# Recognizing strands and loops on a 5'-nucleotidase domain

A surface that mixes nonpolar side chains, exposed backbone and flexible lysines poses a chemical problem: a partner must cover the greasy parts without stranding polar groups away from water. Such a surface was presented by the target here, a 5'-nucleotidase C-terminal domain-containing protein from Chitinophagaceae.

The target sequence, possibly a single domain of that protein: MRRIFAFISFLFFGISSCTSIQPVTSLSFTDYRIAKEARTDTALAGMLAPYRTNMDITMNKVIGFSNTQMNARQPESGLGNFMADGIRVMAEKKYGKKVDAGFINQGGIRSYIPKGNITVGKIFELMPFDNLVVLQEVKGSVMQQFFDKMAADGGWPVSAGVKMEIRDKKAINVSINGKPLDPTVVYLIANSDYVANGGSDCEMLRRIPQQNKGYLLRDALIEFVSDFTRQGKPLDYSIEKRVVNVN

The starting design, a minibinder of 69 residues: MKVTLEAKNLADAIKLLNESAEELEKLGIKEAEIAIPFKNYKGEYVEREFLYSKKDGKVIIEYVETKKI

Predicted starting complex, target first:
């Protein structure tokens, strides 16, 4: 039995933009898909299909591209530099304040970023925890203790503008944004709430008040990658001597 | 099956890649090669090649290579 179409189909004309991509295969695929959709007789299947695929599409959605494979490595890695820059930059945007430095505890890095596509799912593998981005105002003398903890652990990710050397498990020649670490200066830093709460033996931070907006570190990293993509830029992180073992 | 989609830049290439994956899934295609030529941020013309597949109900887009053109 043939229903000759009673098109309530003026909607389809409104959707087909006259700017559709022409020189490749898009026209052919678009025409085929529209015809296929129009032949679907199962309303329930149509209602459920987007629901099922949305979960997979979300995790498989490409949000950026990396020119290099980035693996976790101590004392420094491109992956660590990327993640520490991400927490600092995105903390500035979320809190509306200049942030002097950002940090990632080494043990919090749970995967790698491959050369090629960066998906939402890959960021979940990289940072599977529900850690929050927090700010703390930290006196330089306490910052020295924090850097010494990083040095004793073999080095942690630090944001651009931080430089330190590791000698005999201590942090020496520490600078932030081109200035030597001053024990009397108060620095605004970004960390995970895990570290700020004294995780990974960071007791020197535990009593310092936190600014906390419930901002997931994983969301910050996703947004940071997306910012590169909006600028038309791939990730191109490498070691640049932010943290150097001088033994 | 191979699909070639010219893009303006990286942002456009990523958008087209995601949109193409959605279209291929709706068409029931299980595997396709996707090539996206575009001008990169350094002003060089490149072609990035990807492999689309659908395995165990999951859509996967794998990066294959970048060629200068």

All structures and binding effects described here came from computation, not measurement.

In the starting model, the binder's helix laid Leu10 against the target loop of Gly232, Lys233 and Pro234, and Ile14 against target Val62, Gly64 and Thr229. Binder Asn18 hydrogen-bonded to the backbone of target Val62, while the binder's sheet met target Phe65 and the stretch from Lys115 to Asn117. Each step was made on the best design so far and compared with it, and mutations were carried forward only where stated.

## The helix and the sheet face

Introduced into the starting binder, valine in place of Glu23 and phenylalanine in place of Tyr63 were a predicted setback for binding. The binder sat differently, with its residue 23 trading a glancing contact with target Phe29 for packing against target Leu48. Its ring at 63, now without a hydroxyl, kept target Phe65 and Gly116 but lost Lys115. Either mutation could have been responsible.

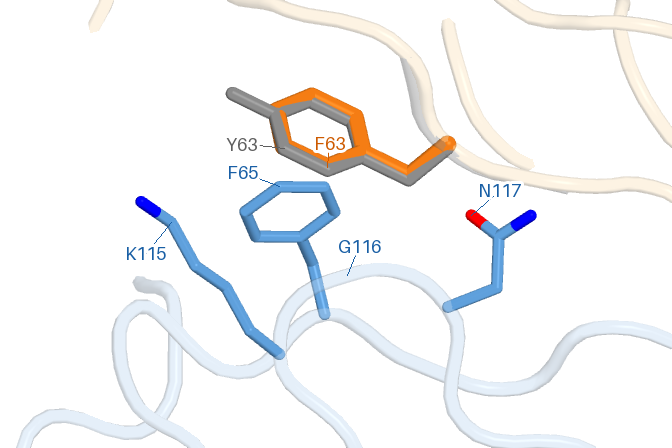
Phenylalanine in place of binder Tyr63 near target Phe65, Lys115 and Gly116, with the old side chain gray, the new one orange and target residues blue. In every panel, a dashed line is a polar contact in that particular model; some don't hold up in repeat predictions, and the text doesn't count them.

With tyrosine in place of Leu5 and valine in place of Leu10, the binder was expected to grip more loosely than the best design so far. No reliable bound arrangement emerged. Binder Leu5 had made no lasting target contact, whereas Leu10 had rested on the target's Gly232 loop. The shorter valine may have fallen short of it, although the tyrosine could also have disturbed the binder's fold.

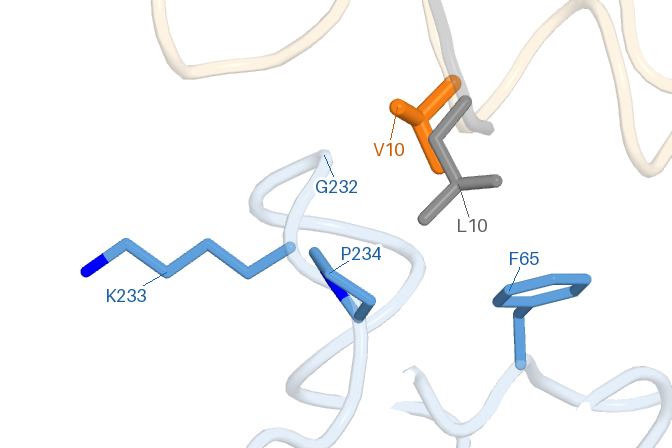
Valine in place of binder Leu10, laid onto the earlier pose beside target Gly232, Lys233 and Pro234.

For glutamate in place of Arg48, histidine in place of Phe50 and leucine in place of Tyr63, the computed verdict was strongly unfavorable. The original side chains had together covered target Phe65, Lys115, Gly116 and Asn117, and the variant could not be placed with confidence. Exchanging so much of this face probably spoiled its fit.

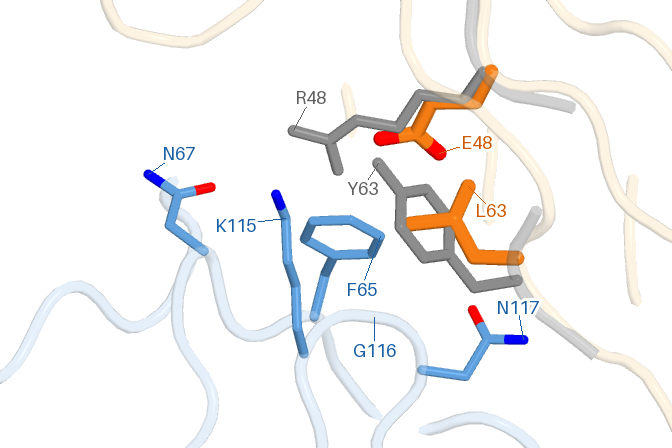
Leucine in place of binder Tyr63 and glutamate in place of Arg48, laid onto the earlier pose near target Phe65, Lys115 and Asn117.

## The middle strands and the helix flank

Arginine in place of Pro37 and lysine in place of Glu44 were a large predicted improvement, and both were carried forward. The binder took a different pose, yet neither position touched the target steadily before or after, so direct contacts did not explain the gain. Removing a proline may have regularized the binder's strand, or the added positive charge may have mattered.

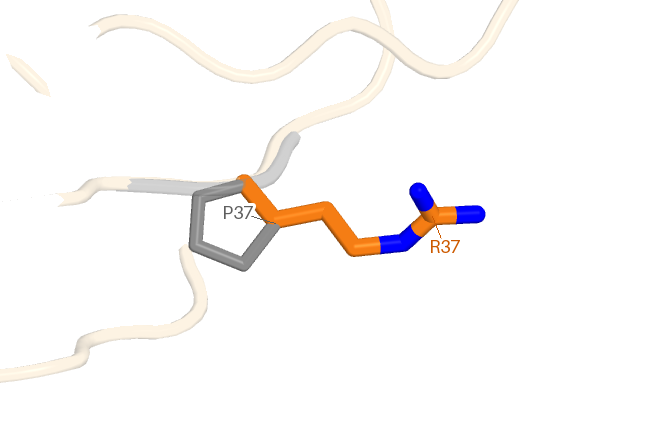
Arginine in place of binder Pro37, with no target residue near enough to be drawn.

Once lysine stood in place of Arg48, the binder was predicted to hold the target more tightly, and the mutation was kept. Both side chains lay against target Phe65, but the binder shifted and brought its Val59 against target Asn60. The slimmer lysine perhaps allowed the sheet to settle more comfortably.

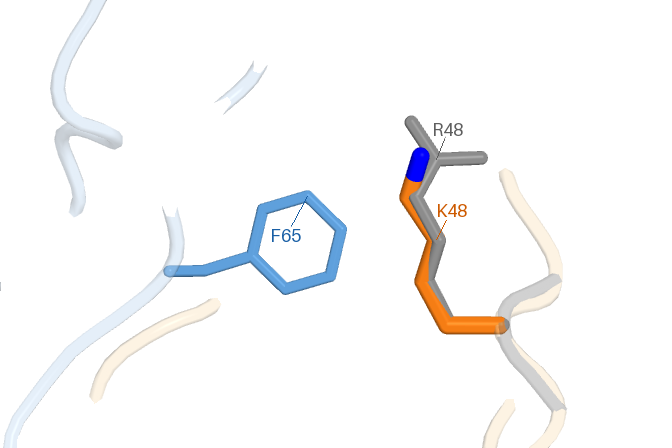
Lysine in place of binder Arg48, beside target Phe65.

On asparagine in place of Lys15, aspartate in place of Glu23 and methionine in place of Lys26, the modelled verdict was favorable, and all three were retained. Binder residue 15 gave up a faint contact with target Arg52, residue 23 left target Phe29 and only grazed Tyr32, and residue 26 still had no steady partner. The pose shifted, and binder Val59 lost its packing against target Asn60. These contacts offered no clear reason for the gain.

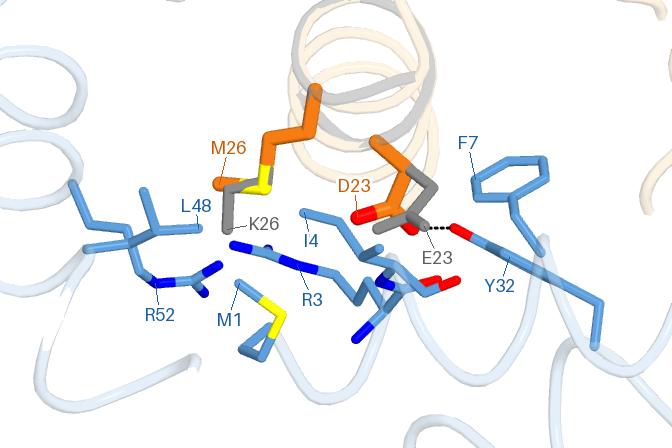
Aspartate in place of binder Glu23 and methionine in place of Lys26, with target residues including Tyr32, Leu48 and Arg52.

Introduced next, methionine in place of Lys48 was a neutral change for predicted binding and was not adopted. Methionine also leaned on target Phe65, while a shift in pose separated binder Glu65 from target Lys115. The result suggested that a slender, flexible chain at position 48 mattered more than its charge.

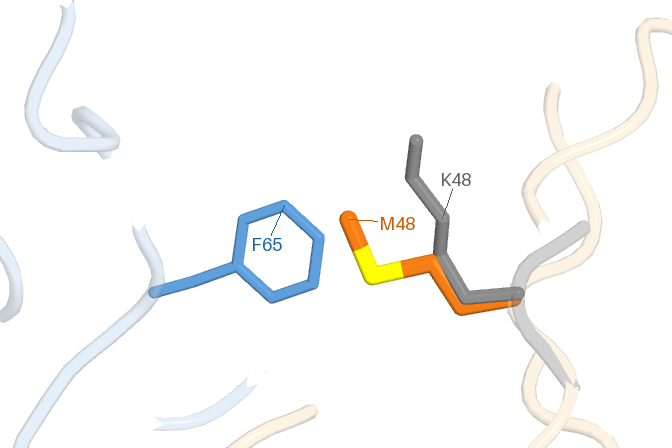
Methionine in place of binder Lys48, beside target Phe65.

## Hydrogen-bonding positions and their neighbors

With isoleucine in place of Asn18 and glutamine in place of Val59, the expected grip was far looser than that of the best design so far. The model found no convincing placement. Binder Val59 had only brushed target Asn60, but Asn18 had hydrogen-bonded to the backbone of target Val62. An isoleucine side chain cannot make that bond, which made it the likelier, though unproven, cause.

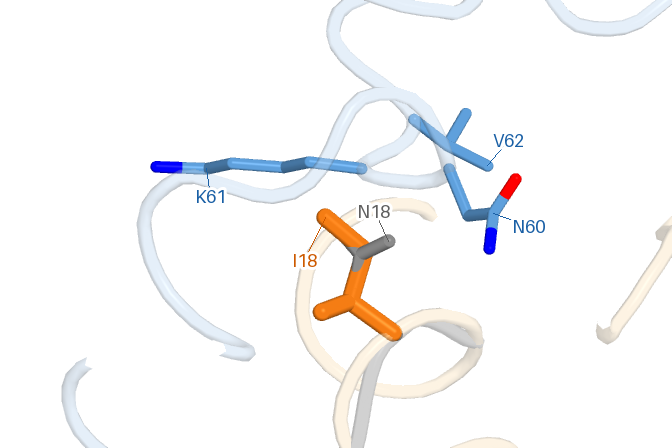
Isoleucine in place of binder Asn18, laid onto the earlier pose near target Asn60, Lys61 and Val62.

For asparagine in place of Ile61, the predicted verdict was unfavorable. The backbone hydrogen bond to target Asn117 survived, and the shifted binder even gained a salt bridge from its Asp23 to target Lys36, so the contacts did not account for the decline. Isoleucine favors strands and may have supported this part of the sheet better.

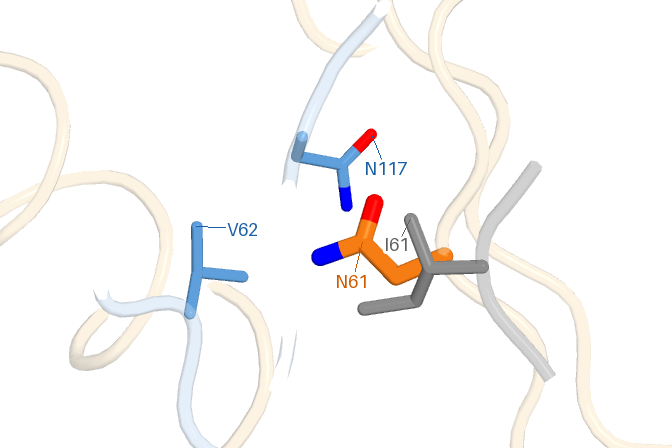
Asparagine in place of binder Ile61, near target Val62 and Asn117.

Together, glutamate in place of Asp23 and tyrosine in place of Phe50 were a large computed setback. The longer glutamate hydrogen-bonded to target Tyr32, touched Lys36 and paired with Arg39. The tyrosine gained a hydrogen bond to target Asn117 but left Phe65. As the pose shifted, binder Tyr63 lost its backbone bond to target Asn117, and binder Glu65 lost target Lys115. The new polar contacts apparently failed to repay the disturbance along the sheet.

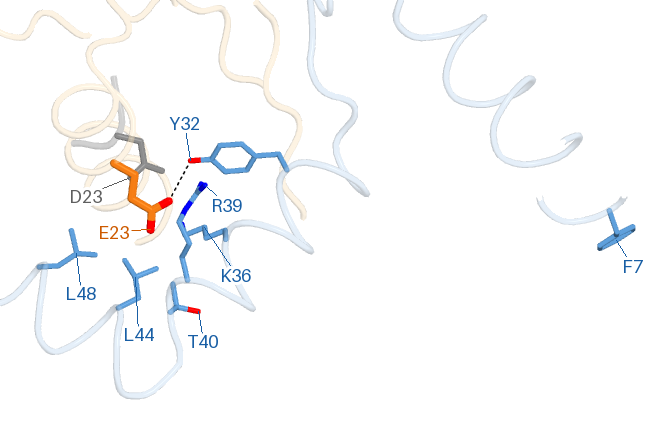
Glutamate in place of binder Asp23, near target Tyr32, Lys36 and Arg39.

Given tryptophan in place of Asn18 and valine in place of Glu25, the binder was predicted to hold on far more weakly. Its position on the target became uncertain. Binder Glu25 had lacked a steady partner, so suspicion again fell on position 18, where a bulky ring replaced the small amide bonded to target Val62. Valine, a poor helix former, could have contributed.

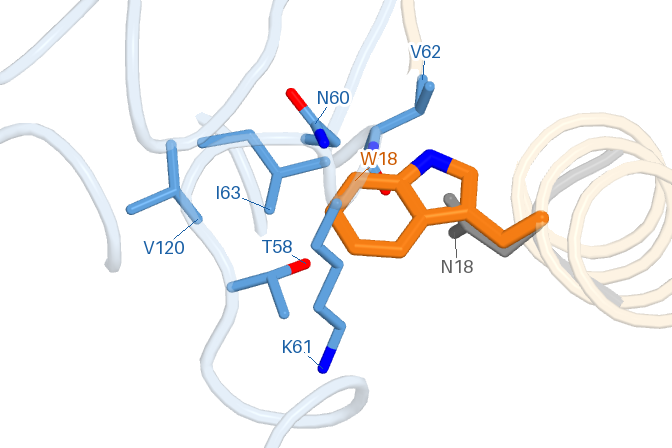
Tryptophan in place of binder Asn18, laid onto the earlier pose near target Asn60, Val62 and Ile63.

On phenylalanine in place of Leu17 and valine in place of Glu22, the modelled verdict was strongly unfavorable. Binder Leu17 had nestled against target Val62, while Glu22 had scarcely reached target Arg52, and the variant gave no trustworthy complex. Crowding by the ring and weakening of the helix were both plausible.

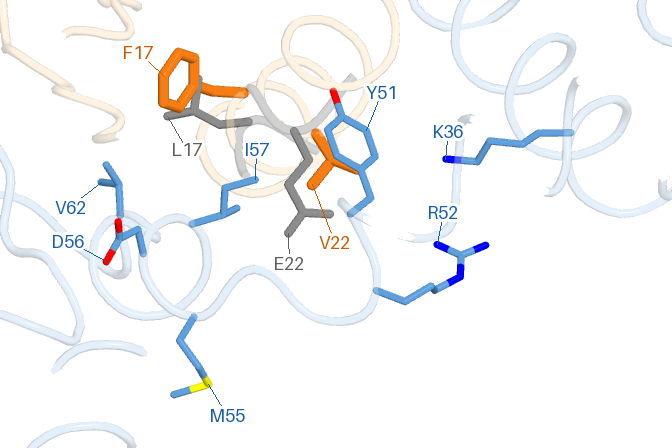
Valine in place of binder Glu22 and phenylalanine in place of Leu17, with target residues including Arg52 and Val62.

## The helix and the target's lysine-bearing loops

Aspartate in place of Glu25 was a neutral change in the predictions and was set aside. Neither acid engaged the target steadily. Elsewhere, a salt bridge appeared between binder Asp23 and target Lys36 without evident benefit.

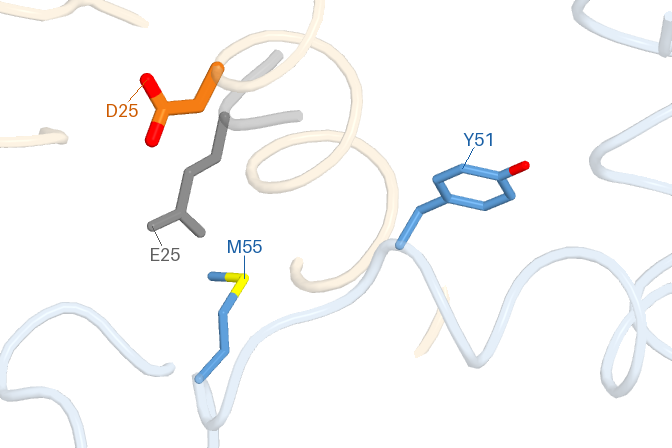
Aspartate in place of binder Glu25, with target Tyr51 and Met55.

Once arginine was put in place of Leu10, the binder was expected to grip far more loosely. Leucine had fitted against target Gly232, Lys233 and Pro234, and no dependable pose remained without it. This lone mutation suggested that the loop suited a nonpolar partner and tolerated a long cation poorly beside its own lysine.

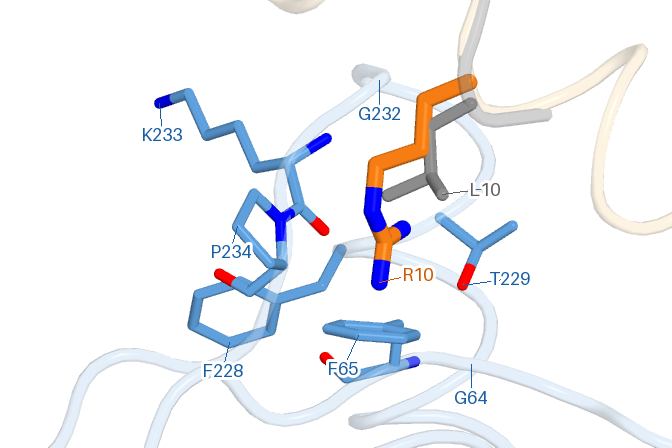
Arginine in place of binder Leu10, laid onto the earlier pose near target Gly232, Lys233 and Pro234.

For alanine in place of Glu65, the computed verdict was neutral, and glutamate stayed. The pose shifted, and both the packing and the salt bridge with target Lys115 disappeared. Ion pairs open to water often contribute little, which may have been the case here.

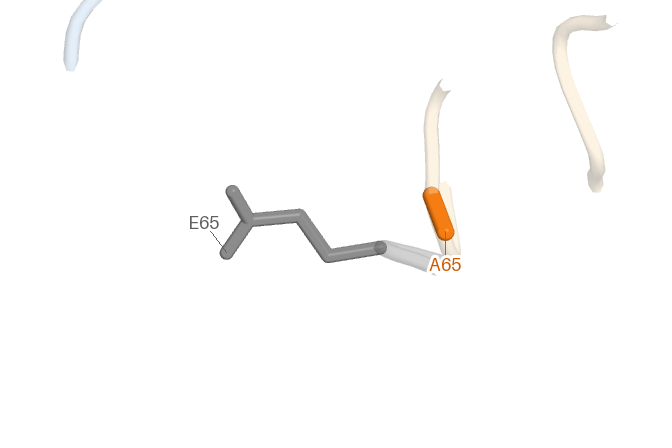
Alanine in place of binder Glu65, with no target residue close enough to appear.

Glutamate in place of Leu16 and glutamine in place of Tyr41 were a predicted setback. Binder residue 16, formerly just skimming target Arg33 and Lys36, formed a salt bridge with Lys36, and the glutamine kept target Lys233 while adding Gly232. These added contacts did not explain the decline, which may have reflected the loss of nonpolar bulk at either position.

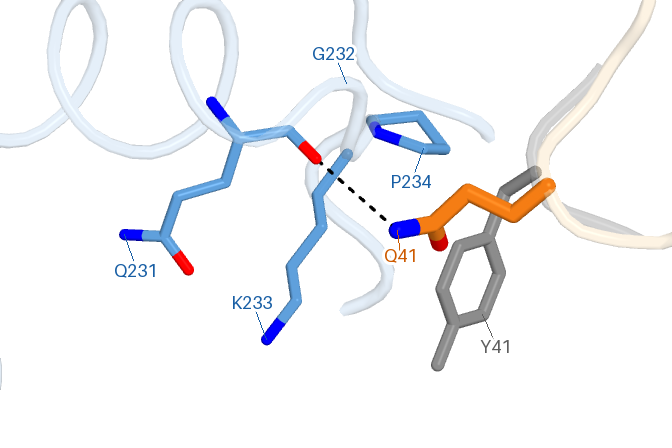
Glutamine in place of binder Tyr41, near target Gly232, Lys233 and Pro234.

With leucine in place of Tyr63 as the only mutation, the modelled grip was far looser. Tyrosine had spanned target Phe65, Lys115 and Gly116 while its backbone bonded to Asn117, and the leucine variant could not be seated reliably. A broad, flat ring seemed important here, and its loss may also have hurt the earlier variant that included this mutation.

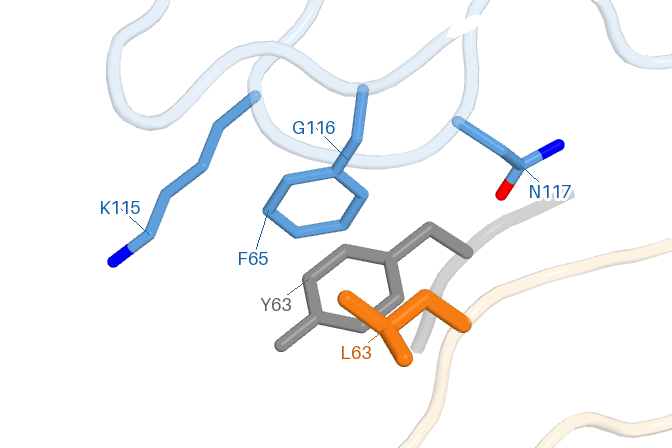
Leucine in place of binder Tyr63, with target Phe65, Lys115, Gly116 and Asn117.

## The interface as a whole

The best design overall carried Asn15, Asp23, Met26, Arg37, Lys44 and Lys48. It was predicted to bind far better than the starting design, with a confidently modelled interface.

Its sequence: MKVTLEAKNLADAINLLNESAEDLEMLGIKEAEIAIRFKNYKGKYVEKEFLYSKKDGKVIIEYVETKKI

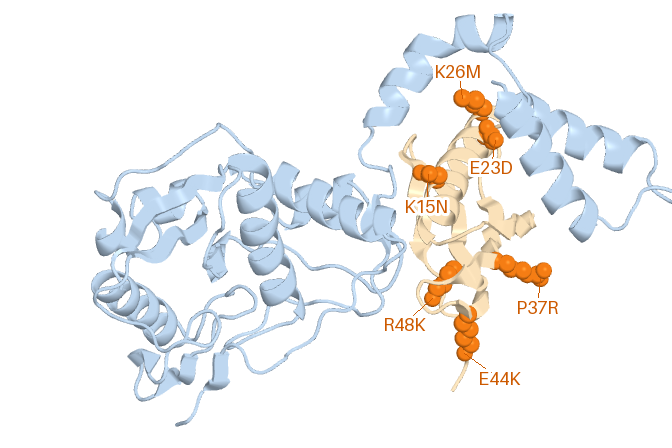
The final complex, with the target pale blue, the binder pale orange and the side chains that differ from the start as orange spheres.

On the binder's helix, the predictions favored nonpolar leucine at 10 against the target's Gly232 loop. Less directly, because these positions changed only alongside others, they favored leucine at 17 and a small hydrogen-bonding amide at 18 against target Val62. Binder Ala11 and Ile14 completed the nonpolar face, and Glu19 and Ser20 reached target Lys36 and Tyr32, but none of these was varied.

On the binder's sheet, the predictions favored aromatic Tyr63 and, less certainly, Phe50 around target Phe65 and Asn117, with lysine or methionine at 48 and strand-forming isoleucine at 61. The largest favorable step came from Arg37 and Lys44 together, outside the steady contacts. The predictions argued against a long charged side chain at binder position 10, loss of the ring at 63, and probably larger nonpolar groups at 17 or 18. They gave little reason to pursue peripheral salt bridges, least of all at the expense of nonpolar packing and backbone hydrogen bonds.